Side-chain changes in a minibinder against Streptomyces Pep a2

The target was Pep a2, a Streptomyces protein, and the sequence used may represent a single domain of it. The site comprised an N-terminal loop, a short strand and a neighboring helical surface.

Target sequence: MKTAVPCYYHLDVEVSPDRVGQVRRILAAHLRFWDLDTLVEPVCNGAEMLLQAIDEHATDKHTSIEMWWNGQHLITAVGDHDSDLRPDQDLRSCLEHIAEMSDGWGCCATVGGGNVIWFSQRARAGERVPLVPVAPSPSLREGLQVPRAVPVAVLAAPAAAGEAR

Starting minibinder, 84 residues: PSFEEVKEYYLKRAEEKKAEIRDILANPEKYGVSAQDIRDLRTFLATFSKLQRWIRNQPDTEEGKEAIMDIGGAVIEEYEDFVN

All structures here were predicted, and every change in binding was computed from those modelled interfaces rather than measured. Each mutant was compared with its parent, the best design up to that point. The first parent was the starting minibinder, which could not be placed reliably on the target.

Glu66Asn, in the binder's third helix, was predicted to impair binding. Neither parent nor mutant had a dependable bound position, so no contact could explain the difference. Glu66 stayed.

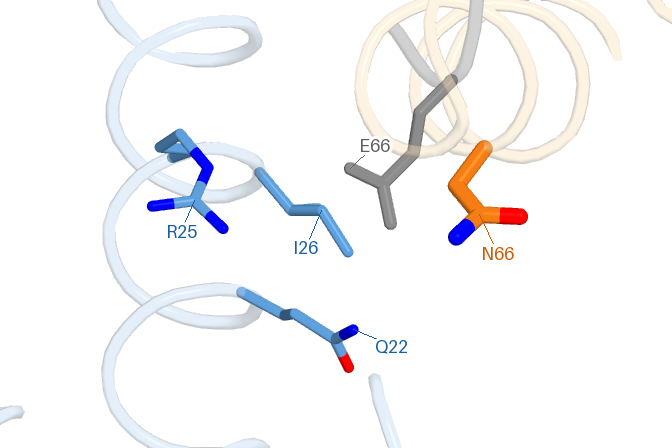
Glu66Asn near target Gln22, Arg25 and Ile26, with the old side chain in gray, the new one in orange and target residues in blue. Here and below, any dashes link polar atoms that lie close in one sampled model; only those that persist from model to model count as bonds in the text.

Ile24Tyr, in the first helix, gave a better predicted binder and was carried forward. The binder now took up a defined position, with Tyr24 against target Met1. The larger ring may have offered the methionine a surface that isoleucine could not.

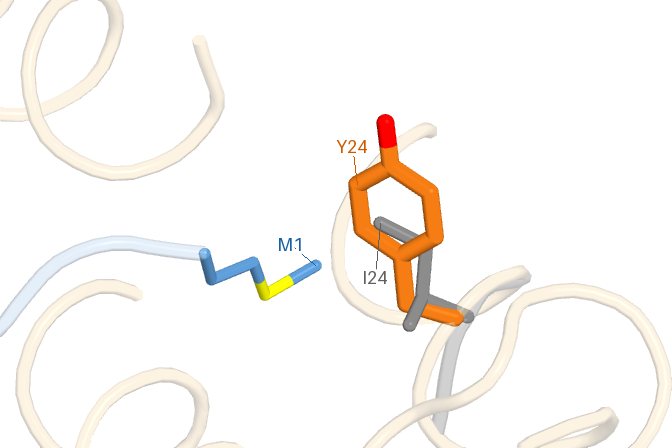
Ile24Tyr beside target Met1, with the old binder overlaid on the new pose.

Val33Leu, in a binder loop, left predicted binding about the same. Valine had only grazed target Met1, whereas the longer leucine rested against it. The closer contact brought no evident benefit, and valine was retained.

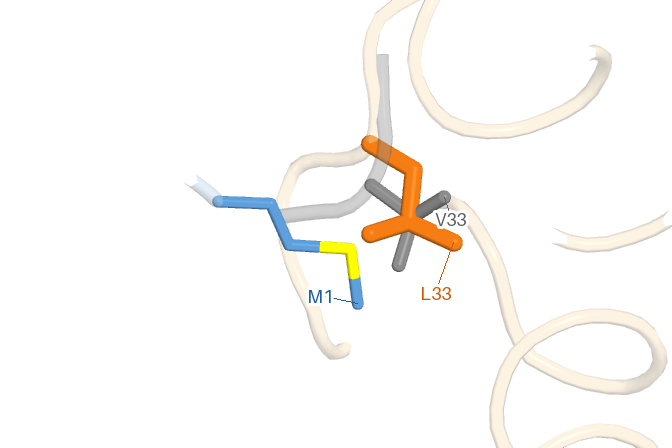
Val33Leu beside target Met1, with the old binder overlaid on the new pose.

The calculation strongly disfavored Lys50Val, in the second helix. In the parent, Lys50 lay against target Phe33, hydrogen-bonded to its backbone and formed a salt bridge with target Asp35. A short, uncharged valine side chain can supply neither polar interaction, which probably explains why the mutant had no reliable placement.

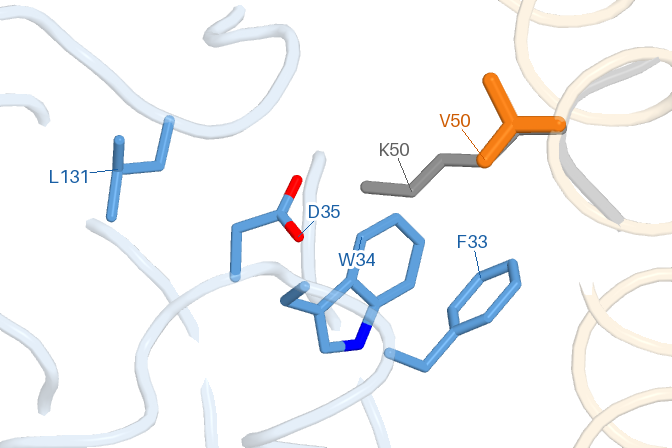
Lys50Val superimposed on the parent's pose, near target Phe33, Trp34 and Asp35.

Ile71Phe, in the third helix, was expected to hurt binding badly. Ile71 had nestled against Ala29, His30 and Phe33 on the target helix, but the mutant could not be positioned with confidence. The aromatic ring was plausibly too bulky for that space.

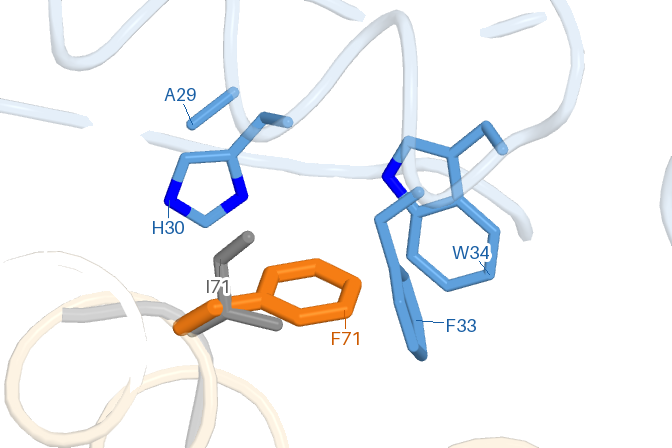
Ile71Phe superimposed on the parent's pose, near target Ala29, His30, Phe33 and Trp34.

Ile71Val was predicted to improve binding greatly, and this mutant became the parent. Valine touched the same target residues, Ala29, His30 and Phe33, while binder Phe82 gained contact with target Ala4. Trimming a carbon may have let the third helix settle better along its length without giving up nonpolar packing.

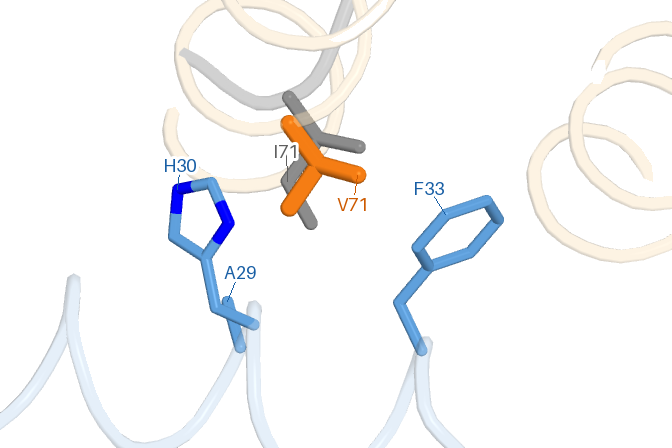
Ile71Val with target Ala29, His30 and Phe33.

Glu66Ala made a much poorer predicted binder. Glu66 had formed a salt bridge with target Arg25, whereas alanine made no consistent contact, and binder Thr47 also came away from target Phe33. Together with the earlier asparagine result, this suggested that the negative charge mattered.

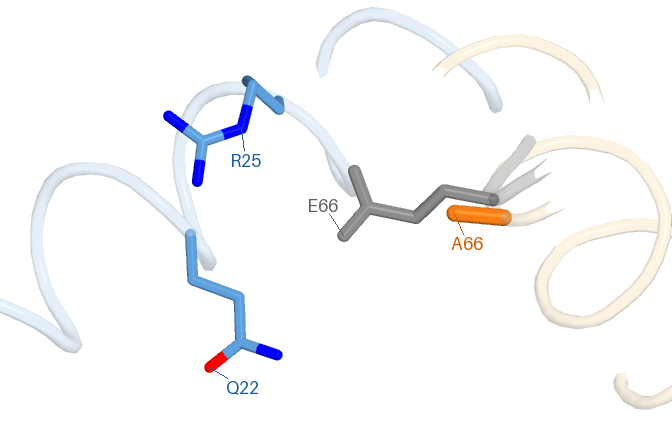
Glu66Ala with target Gln22 and Arg25.

Val71Thr was heavily disfavored by the calculation. Valine's packing against target Ala29, His30 and Phe33 gave way to an uncertain binding position. Threonine has nearly the same shape but replaces a methyl with a hydroxyl, so the likely cost was burying a polar group.

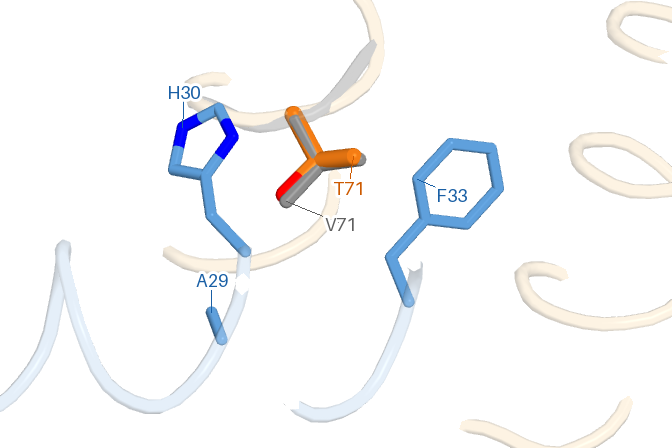
Val71Thr superimposed on the parent's pose, near target Ala29, His30 and Phe33.

Asn84Gln, at the binder's C-terminus, was neutral in the calculation and was not kept. Asparagine had only brushed target Lys2, and the longer glutamine hydrogen-bonded to it. Such a bond at a chain end may be worth little because water competes for both partners.

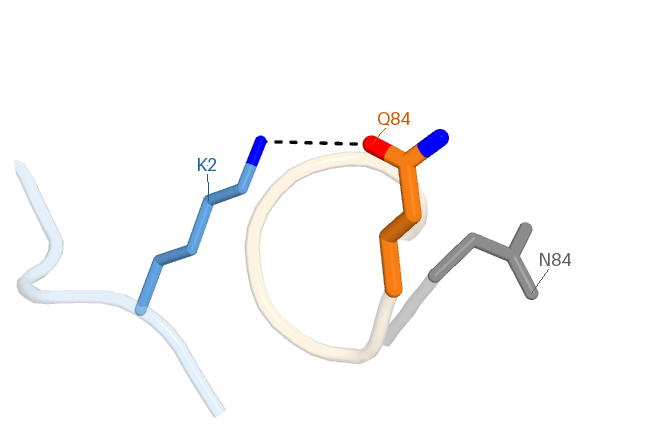
Asn84Gln with target Lys2.

Asn84Thr was expected to hurt binding. Both side chains made only marginal contact with target Lys2, so the contacts did not account for the decline. Asn84 remained.

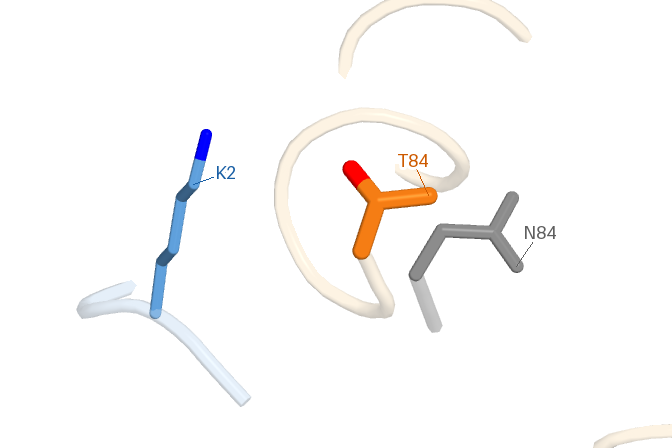
Asn84Thr with target Lys2.

Asp81Ser, late in the third helix, produced a poorer predicted binder. Aspartate and serine alike scarcely reached target Lys2. A longer-range attraction to the lysine may have been lost, although no change in contact showed this.

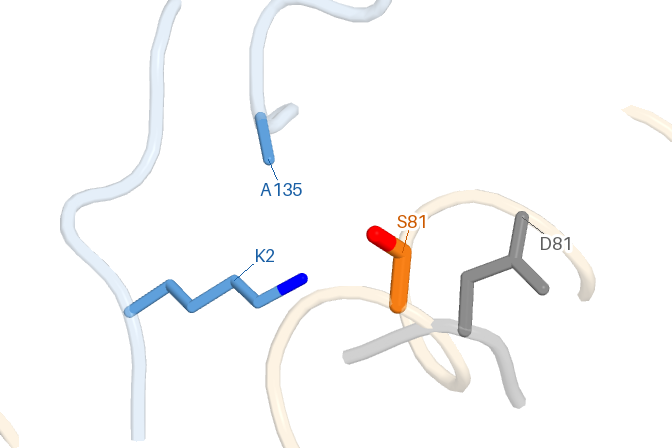
Asp81Ser with target Lys2 and Ala135.

Val71Tyr was predicted to impair binding severely. Where valine had fitted against target Ala29, His30 and Phe33, tyrosine left the binder without a trustworthy placement. As with phenylalanine, the simplest reading was that a ring did not fit.

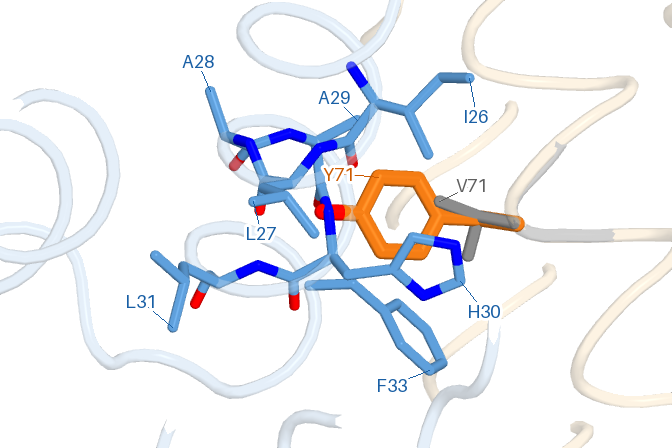
Val71Tyr superimposed on the parent's pose, near target residues including Ile26, Ala29, His30 and Phe33.

Trp54Lys, in the second helix, gave a far poorer predicted binder. Like tryptophan, lysine lay against target Phe33, and it added a salt bridge with target Asp35. However, the binder shifted, separating its Asp70 from target Ile26 and its Ala74 from target Tyr9. The broad indole ring may have held an orientation worth more than the new charge pair.

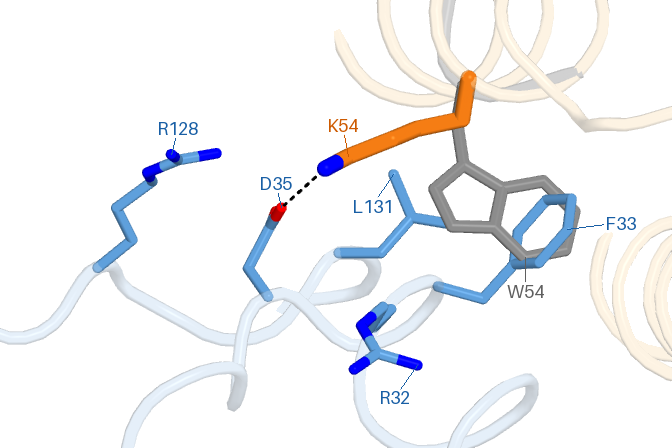
Trp54Lys near target Arg32, Phe33 and Asp35, with the old binder overlaid on the new pose.

Asp40Ser, also in the second helix, was disfavored by the calculation. Aspartate had rested against target Ala4, which the smaller serine hardly reached. Looser packing on the target's N-terminal loop was a plausible cause, and Asp40 was kept.

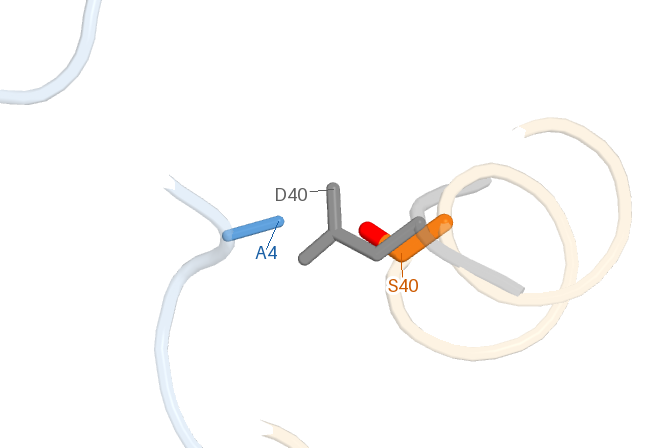
Asp40Ser with target Ala4.

Glu78Asn, in the third helix, was expected to help binding greatly, and it joined Tyr24 and Val71 in the parent. Glutamate had simply leaned on target Val5. Asparagine instead hydrogen-bonded to the backbone of target Pro6 and Tyr8 and packed against Tyr8, while binder Phe44 gained contact with target Pro6. An amide can both donate and accept hydrogen bonds, which probably suited the backbone where the target's loop became a strand.

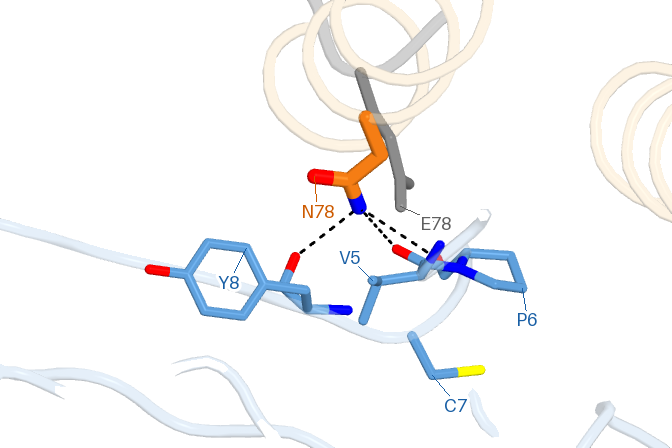
Glu78Asn with target Val5, Pro6, Cys7 and Tyr8.

Thr47Ile, in the second helix, made no appreciable difference to predicted binding. Isoleucine preserved threonine's contact with target Phe33 and also reached target Pro6, but binder Phe44 lost target Ala4. Gain and loss may have cancelled, and Thr47 stayed.

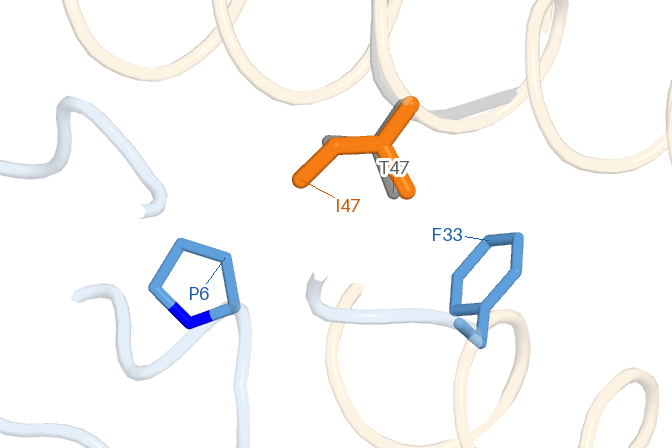
Thr47Ile with target Pro6 and Phe33.

Asn78Trp was predicted to impair binding sharply. Tryptophan hydrogen-bonded to the backbone of target Val5 and packed against target Val5, Pro6 and Trp34. It gave up asparagine's bonds to the Pro6 and Tyr8 backbone, however, and binder Phe44 lost target Pro6. The added bulk apparently could not replace that precise polar fit.

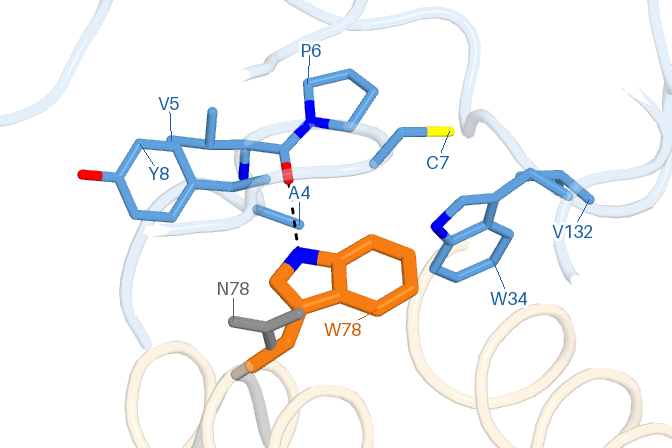
Asn78Trp with target residues including Val5, Pro6, Tyr8 and Trp34.

Asn78Ile yielded a much poorer predicted binder. Isoleucine's side chain could not hydrogen-bond to the target backbone and only skimmed target Tyr8, while binder Thr47 lost target Phe33. Since isoleucine is fairly close to asparagine in size, the result pointed to a need for the amide itself.

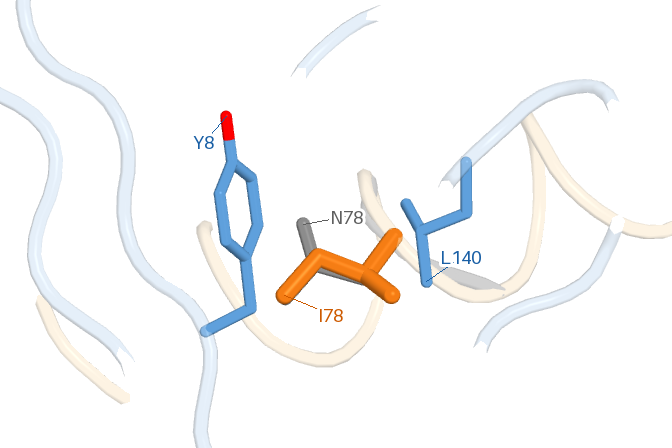
Asn78Ile near target Tyr8 and Leu140, with the old binder overlaid on the new pose.

The best design overall was Ile24Tyr + Ile71Val + Glu78Asn, a far better predicted binder than the starting sequence, with a confidently modelled interface.

Final sequence: PSFEEVKEYYLKRAEEKKAEIRDYLANPEKYGVSAQDIRDLRTFLATFSKLQRWIRNQPDTEEGKEAIMDVGGAVIENYEDFVN

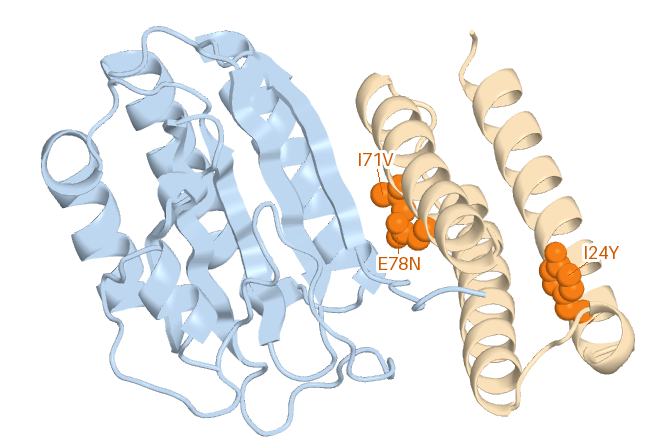
The final complex, with the target in pale blue, the binder in pale orange and binder side chains Tyr24, Val71 and Asn78 as orange spheres.

Against the target helix, the predictions favored a small nonpolar side chain at binder position 71, facing target Ala29, His30 and Phe33. Valine did much better than isoleucine, while aromatic rings and a hydroxyl fared badly. Binder Thr47, Leu51, Trp54 and Val75 also gathered around target Phe33, with tryptophan strongly preferred to lysine at 54. Complementary charges flanked this patch, binder Lys50 pairing with target Asp35 and binder Glu66 with target Arg25, and the uncharged replacements tried at both were disfavored.

Along the target's N-terminal loop and strand, the predictions favored a short amide at binder position 78, bonding to the backbone of target Pro6 and Tyr8, over an acidic or hydrophobic residue. They also favored tyrosine at binder position 24, against target Met1. Binder Phe44 and Phe82 lined the same loop, though neither was varied. Serine in place of binder Asp40 or Asp81, and threonine in place of Asn84, were best avoided. Extra contacts from binder positions 33, 47 and 84 brought no predicted gain, suggesting that a close match of size and chemistry mattered more than simply touching more of the target.